# Shaping a minibinder against a ClpP strand edge

The binder covered an exposed β-strand, neighboring sheet and helix face on the ATP-dependent Clp protease proteolytic subunit (ClpP) from Erwiniaceae. All structures and outcomes here were predicted by computation, and none was checked experimentally.

Target: MKKLAMAALLLMPTWAMANTFSITNNGKAEDVATIKISFSGLISGNKSAALQSVLDEINQRYVNSKKIYLYLNSDGGNLDSALAMYYALRSTNKQVVTVNQSMVASAATLPYCAGQERIVLKEANFIIHPAQMDSIADKNITPAKLATAQNYIGMYNRMFRNIYQHCTDFSAGEMDKALGSDDNRLYLTSEAALQHKLATGIDDKMVAAPVSYFITD

Starting 68-residue binder: SDEEYIISPGMTEEEKEEILEQIEQFLRRNMPGVSEEEIEEIMRAAREAVRNNPGDDDIEFRFRTFQV

Computed backbone of the complex, before any changes:
Amino acid sequence: MKKLAMAALLLMPTWAMANTFSITNNGKAEDVATIKISFSGLISGNKSAALQSVLDEINQRYVNSKKIYLYLNSDGGNLDSALAMYYALRSTNKQVVTVNQSMVASAATLPYCAGQERIVLKEANFIIHPAQMDSIADKNITPAKLATAQNYIGMYNRMFRNIYQHCTDFSAGEMDKALGSDDNRLYLTSEAALQHKLATGIDDKMVAAPVSYFITD
Amino acid sequence: SDEEYIISPGMTEEEKEEILEQIEQFLRRNMPGVSEEEIEEIMRAAREAVRNNPGDDDIEFRFRTFQV
Repeated sequence: MKKLAMAALLLMPTWAMANTFSITNNGKAEDVATIKISFSGLISGNKSAALQSVLDEINQRYVNSKKIYLYLNSDGGNLDSALAMYYALRSTNKQVVTVNQSMVASAATLPYCAGQERIVLKEANFIIHPAQMDSIADKNITPAKLATAQNYIGMYNRMFRNIYQHCTDFSAGEMDKALGSDDNRLYLTSEAALQHKLATGIDDKMVAAPVSYFITD
Repeated sequence: SDEEYIISPGMTEEEKEEILEQIEQFLRRNMPGVSEEEIEEIMRAAREAVRNNPGDDDIEFRFRTFQV
């Protein structure tokens, strides 16, 4: 198994590095009203920490800013990190507009739901499906391991249900169905997301802002 | 640690383009796991910022690495 361990180590060579790249016009920081943050790809602990750091910097440097646009393109990722992003976005004293620019799926729906305004670009999509856990590498799956896995997944599905209760109009029955089996996952167009109140508006253009941040691996 | 690039209003178009090319090369070297689409999005935003600059201010491009 040394060959598989070597491959696993290579799959983690970037030990959870996150990078931010910012573009600023060096005008007066006190005159900046709007800031854009672009978040693409997998949600990880380091990218969640990078978002928190960017939000802190915005609060300290752009003291008169009113609105943060968070652009999302993500298939999801780590659920604890996504929840941390959700609370970080809800904790800022600025208006947060989350924007689905192409895909907001799974764990990525958590930070999306943190926006007071939730925009989706016309051709962008959402996917809602049950929480998943990493595959079990053990050769033997005992009844106790299976029960533990079910409780673990159930905990995260309850988290999804609690958050979707605030940012969608899906009934408890609809959520039980969608979160009860991956066969019932929801694929939502921009129009369906608007109909179900997940999105609060549809746009066909990105906004421009004098300050932009990009959060990447 | 940090890396920073500045494009100033007094630069020629050739100087601006050289700095933008340096930024792109830096991103490709230092973010090998980032998709081509993501790099293209960043560079599109960088070029837009330069194109739409009213001419009074420097444009700052800053790179930071996070590890927890």

The binder's second strand paired with the target backbone from Ala18 to Thr24, while its helices covered target Phe21 and Phe214. Each mutant was made from, and compared with, the running best. Residues are the binder's unless assigned to the target.

## The loop between the helices and the paired strand

M31Q/I59S replaced Met31, which lay against target Asn19 and Thr216, and Ile59, which grazed target Ile23 and Thr24. The mutant came out behind in the prediction. Gln31 moved onto target Phe21, the binder shifted, and backbone bonds to target Thr24 and Asn26 disappeared. Losing hydrophobic side chains may have loosened the strand's support.

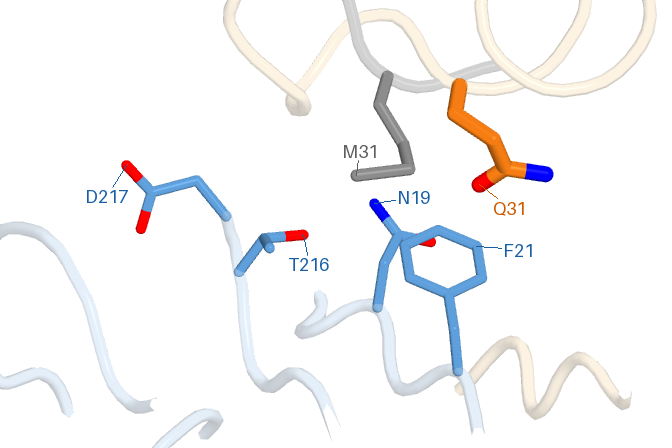
M31Q near target Asn19, Phe21 and Thr216, with the old side chain gray, the new orange and target residues blue. Each close-up shows one of several predicted models, with close polar atoms joined by dashes; the description keeps to bonds found in a majority of the models.

E38S/F66G shortened Glu38, beside target Ser40, and stripped Phe66, whose ring met target Ala18, Thr20, Ala50 and Ser53. The prediction was essentially unchanged, so the starting design stayed. Ser38 hydrogen-bonded to target Ser40, and Gly66 kept the backbone bond to target Ala18. Either the ring mattered little or its loss was offset.

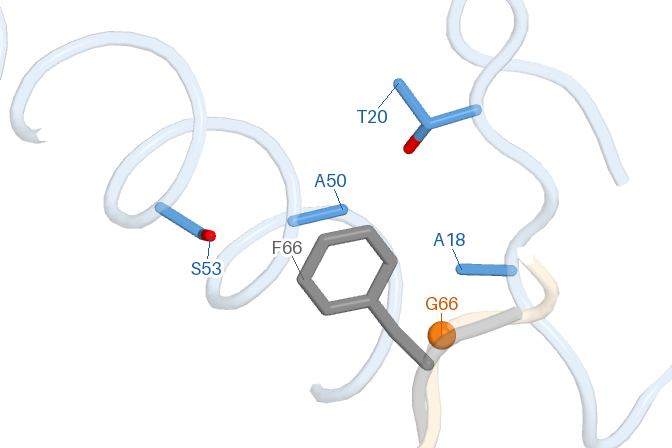
F66G with target Ala18, Thr20, Ala50 and Ser53.

In V34A/A45K/Q67Y, the old residues touched target Thr216, Phe214 and, faintly, Met17, respectively. This combination underperformed in silico. Tyr67 settled against target Met17, but Lys45 approached target Lys36, suggesting repulsion between positive charges.

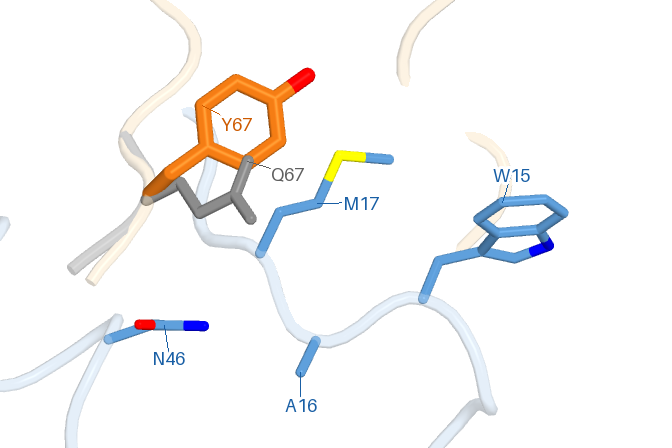
Q67Y with target Trp15, Ala16, Met17 and Asn46.

D57H/T65P/F66H changed Asp57, against target Asn25 and Gly27; Thr65, hydrogen-bonded to target Asn19; and Phe66, on the target helix. It was computed to be favorable and became the running best. His57 hydrogen-bonded to target Asn25, Pro65 made only glancing contact, and His66 met target Ala49 and Ala50 while keeping its backbone pairing. Histidine may suit the polar target loop, and proline may stiffen the binder, but neither was tried alone.

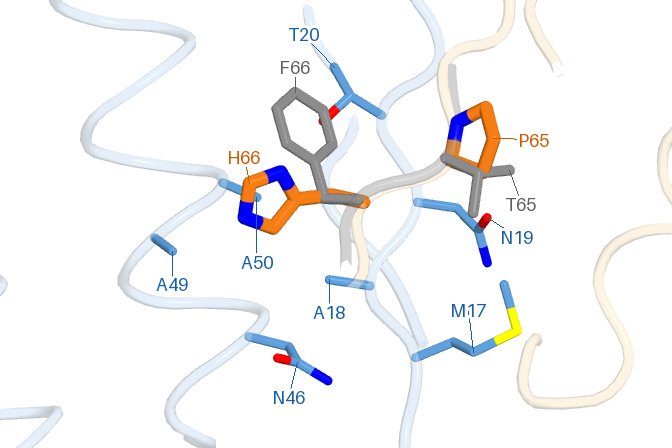
F66H and T65P with target Ala18, Asn19, Ala49 and Ala50.

Next, I23V/H57S/E60N altered Ile23 on target Phe21, His57 along target Asn25 to Gly27, and Glu60, paired with target Thr24. The prediction put it behind. Val23 and Asn60 preserved those contacts, whereas Ser57 kept only the hydrogen bond to target Asn25. Reduced coverage of that loop was a plausible cost.

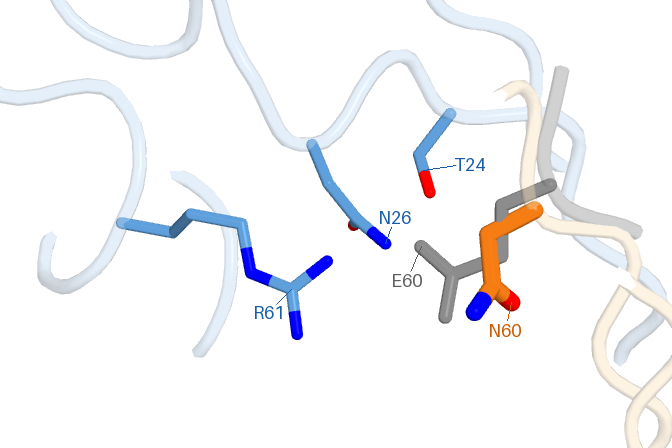
E60N with target Thr24, Asn26 and Arg61.

## The strand's side chains

E38Q/R62K replaced Glu38, resting on target Ser40, and Arg62, salt-bridged to target Glu57 but near target Arg61. It came out level and was not kept. Gln38 hydrogen-bonded to target Ser40 and reached target Thr216, while Lys62 lost both the bridge and the like-charge encounter. Gains and losses may have cancelled.

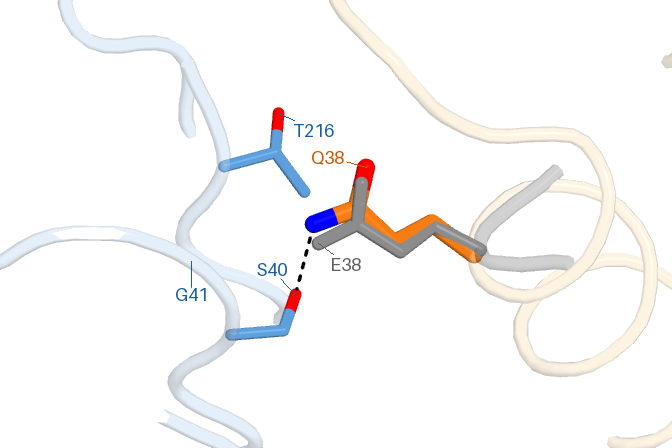
E38Q with target Ser40, Gly41 and Thr216.

V34L/R64Y/V68I involved Val34 on target Thr216, Arg64 bridging to target Glu57, and Val68 against target Asn46. It underperformed badly in silico. Tyr64 hydrogen-bonded to target Glu57, probably a poor substitute for a complementary charge. Ile68 also largely withdrew from target Asn46, so the cause could have been shared.

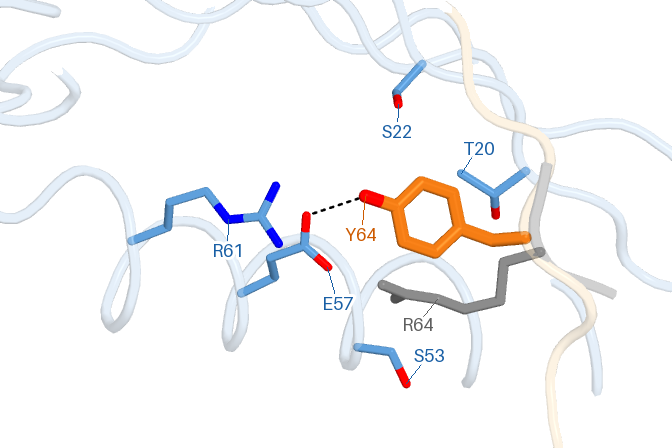
R64Y with target Thr20, Ser53 and Glu57.

M31H/F63V exchanged residues that both leaned on target Asn19. The computed result barely moved, and neither replacement was retained. His31 and Val63 contacted target Phe21 instead, while Ile23 left it, suggesting that packing around this ring could rearrange.

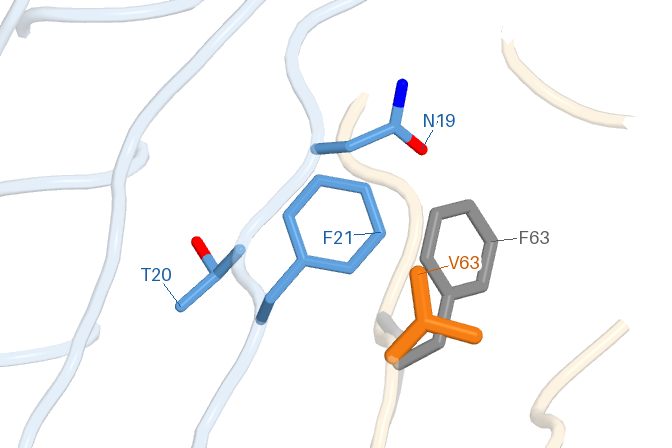
F63V with target Asn19, Thr20 and Phe21.

## The second helix and its neighbors

E36D/N52T changed residues with no persistent target contact. The mutant came out ahead in the prediction and was carried forward. Asp36 remained out of contact and Thr52 only brushed target Asn25, though His57 gained a hydrogen bond to the backbone of target Asn26. These contacts did not clearly explain the gain.

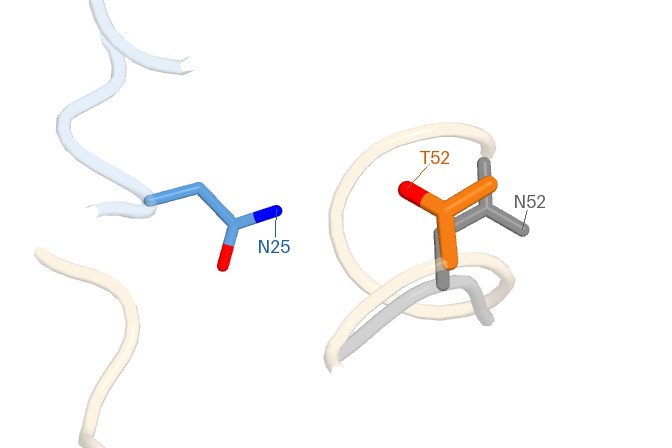
N52T beside target Asn25.

V34A/E38Q/F63W replaced Val34 on target Thr216, Glu38, now hydrogen-bonded to target Ser40, and Phe63 on target Asn19. It outperformed the running best in silico and took its place. As Ala34 receded, Gln38 met target Thr216 and hydrogen-bonded to target Ser40 and Asp217. Trp63 bonded to target Asn19 and touched target Phe21. A neutral amide likely suited the nearby acid, and indole combined a broad ring with a hydrogen-bond donor, although their contributions were not separated.

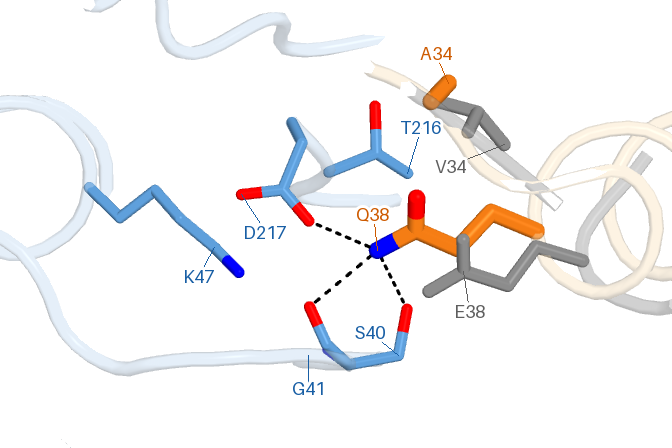
E38Q and V34A with target Ser40, Thr216 and Asp217.

Q38L/W63S/P65Y removed that amide and indole from their target partners, along with Pro65, which skimmed target Met17 to Asn19. It was computed to be unfavorable. Tyr65 lay against target Met17, but Leu38 could not make the amide's hydrogen bonds and Ser63 scarcely reached target Phe21. Those losses probably dominated.

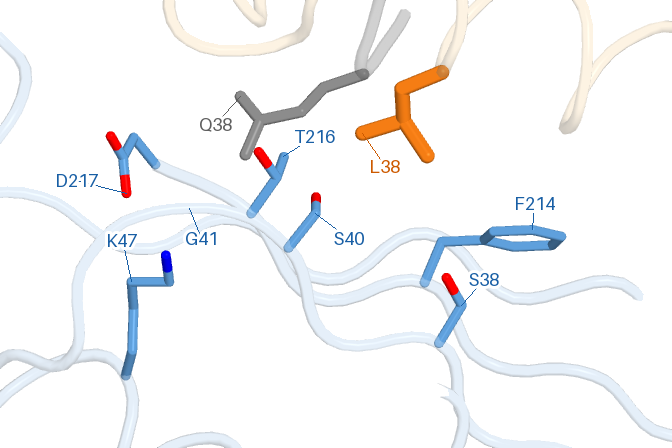
Q38L with target Ser40, Thr216 and Asp217.

Before A46M/R64L/Q67E, Ala46 grazed target Ile23, Arg64 bridged to target Glu57, and Gln67 touched target Met17. This mutant fell far behind in the prediction. Leu64 met target Thr20 and Tyr213 without the salt bridge, and Glu67 disengaged. Met46 pressed against target Ile23 while binder Ala49 lost target Asn25. Both lost charge and added bulk were plausible causes.

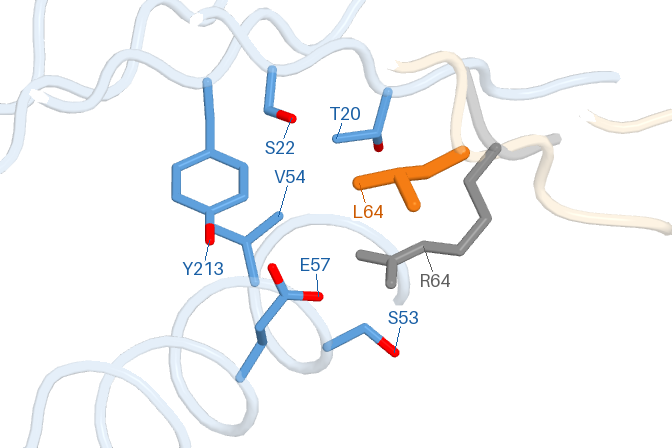
R64L with target Thr20, Glu57 and Tyr213.

## The aromatic patch and its rim

L27Y/G33H/A45S changed Leu27 on target Phe21, Gly33 near target Asp217, and Ala45 on target Phe214. In silico, it underperformed. Tyr27 added a hydrogen bond to target Thr216 and His33 reached target Met17, but Trp63 left target Phe21 and Arg62 lost its salt bridge. The larger tyrosine may have disturbed neighboring packing.

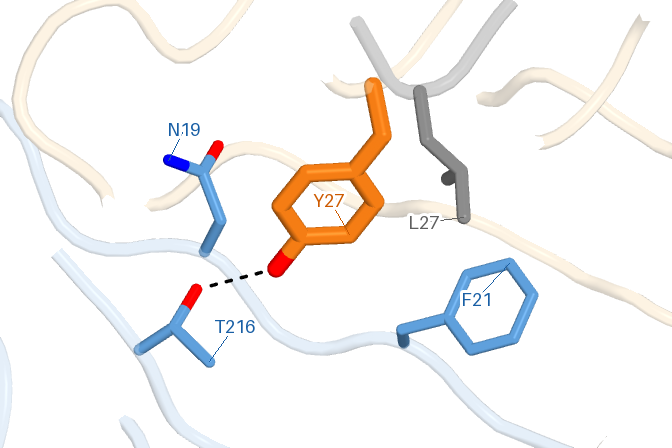
L27Y with target Asn19, Phe21 and Thr216.

G33I/E41T/Q67H replaced the same glycine, Glu41 against target Ser38 and Phe214, and Gln67 on target Met17. It was computed to be roughly neutral and was set aside. Thr41 lost the hydrogen bond to target Ser38, His67 moved to target Trp15 and Ala16, and Ile33 made only light contact. These rim positions seemed tolerant.

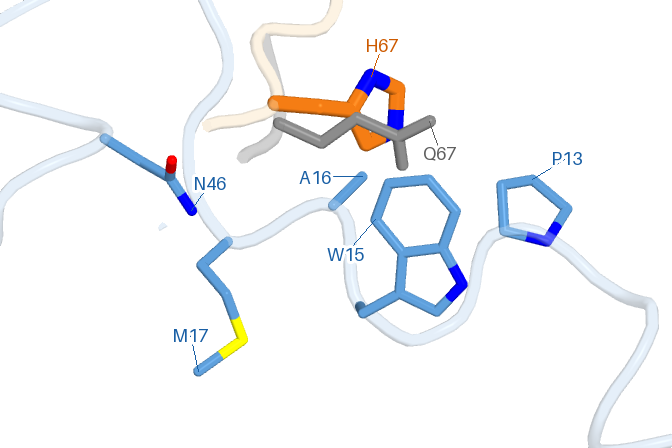
Q67H with target Trp15, Ala16 and Met17.

## The loops flanking the paired strand

Q38T/H57Y/Q67M altered Gln38, bonded to target Ser40 and Asp217; His57, bonded to the backbone of target Asn26; and Gln67 on target Met17. It came out behind in the prediction. Thr38 still bonded to target Ser40 but not Asp217, Tyr57 lost histidine's hydrogen bond, and Met67 found target Met12. Binder Ala49 also left target Asn25, so sparser polar contacts were a likely cause.

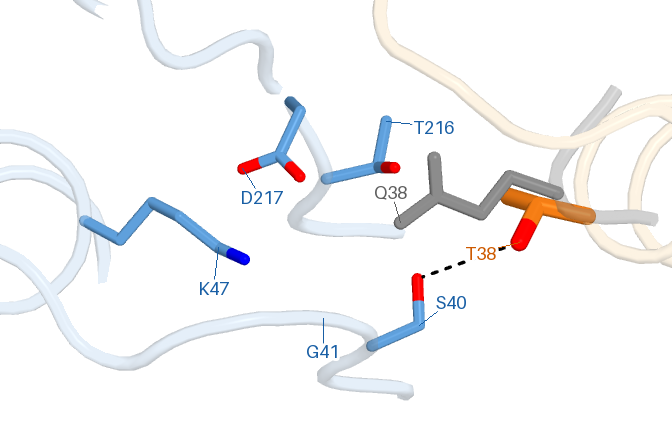
Q38T with target Ser40, Thr216 and Asp217.

A46L/H57R enlarged Ala46, just within reach of target Ile23, and replaced His57 along target Asn25 to Gly27. The pair was computed to be strongly unfavorable. Leu46 contacted target Ile23, Arg57 retained only target Asn25, and binder Ala49 lost its backbone bond there. As with Met46, bulk may have displaced the helix, though neither enlargement was isolated.

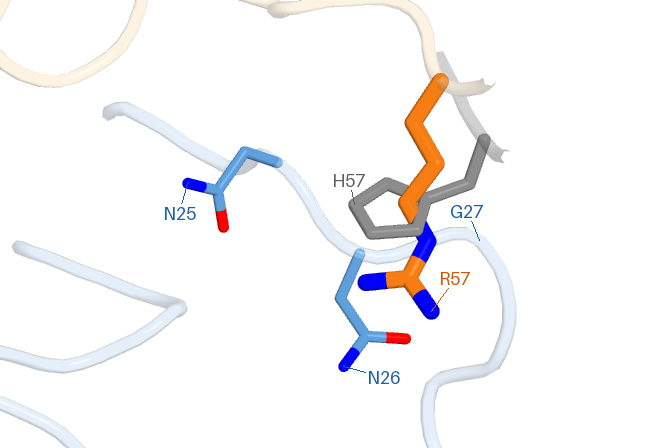
H57R with target Asn25, Asn26 and Gly27.

I59V/R62K/V68Q changed Ile59 on target Asn25, Arg62 bridging to target Glu57, and Val68 on target Asn46. The prediction was about even, leaving the running best in place. Val59 held its contact, Lys62 again lacked the bridge, and Gln68 added a bond to the backbone of target Gly45. This bridge appeared dispensable, or readily compensated.

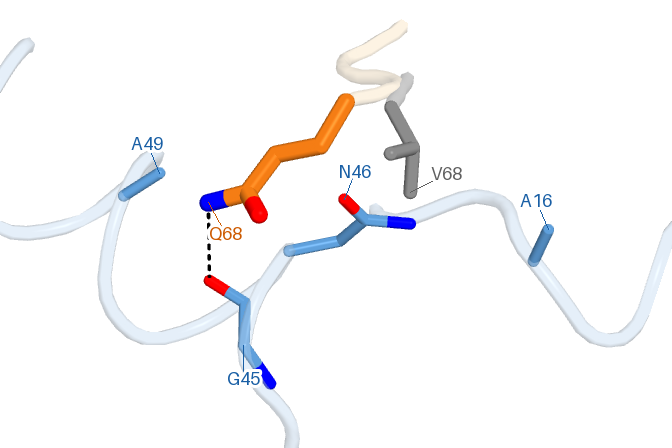
V68Q with target Gly45, Asn46 and Ala49.

## The whole interface

The best design carried V34A/E36D/E38Q/N52T/D57H/F63W/T65P/F66H. It came out far ahead of the start in the prediction, with a confidently modelled interface.

Final binder: SDEEYIISPGMTEEEKEEILEQIEQFLRRNMPGASDEQIEEIMRAAREAVRTNPGDHDIEFRWRPHQV

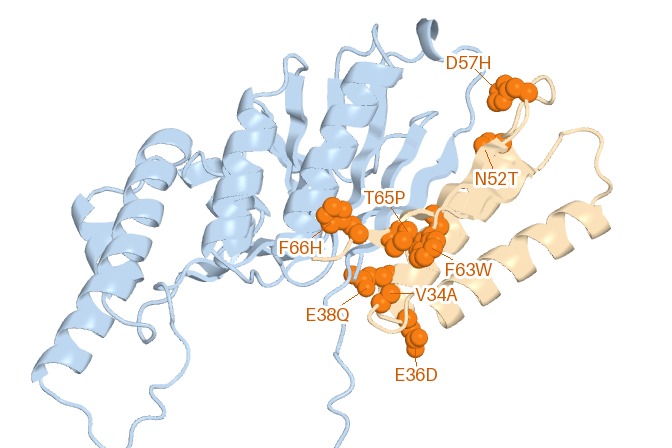
The final complex, with the target pale blue, the binder pale orange and replaced side chains as orange spheres.

The predictions favored a binder strand paired through positions 60, 62, 64 and 66, backed by hydrophobic Ile23, Leu27, Ile42 and Phe61 around target Phe21. Around that core, they favored arginine at 64 facing target Glu57, glutamine at 38 for target Ser40 and Asp217, histidine at 57 along the target's Asn25 loop, and tryptophan at 63 spanning target Asn19 and Phe21. Lysine at 62 and several side chains at 66 were tolerated.

They disfavored mutants that removed the charge at 64, enlarged Ala46, put lysine at 45 near target Lys36, or made positions 31 and 59 polar together. Because every mutant combined replacements, each single-position preference remained an inference.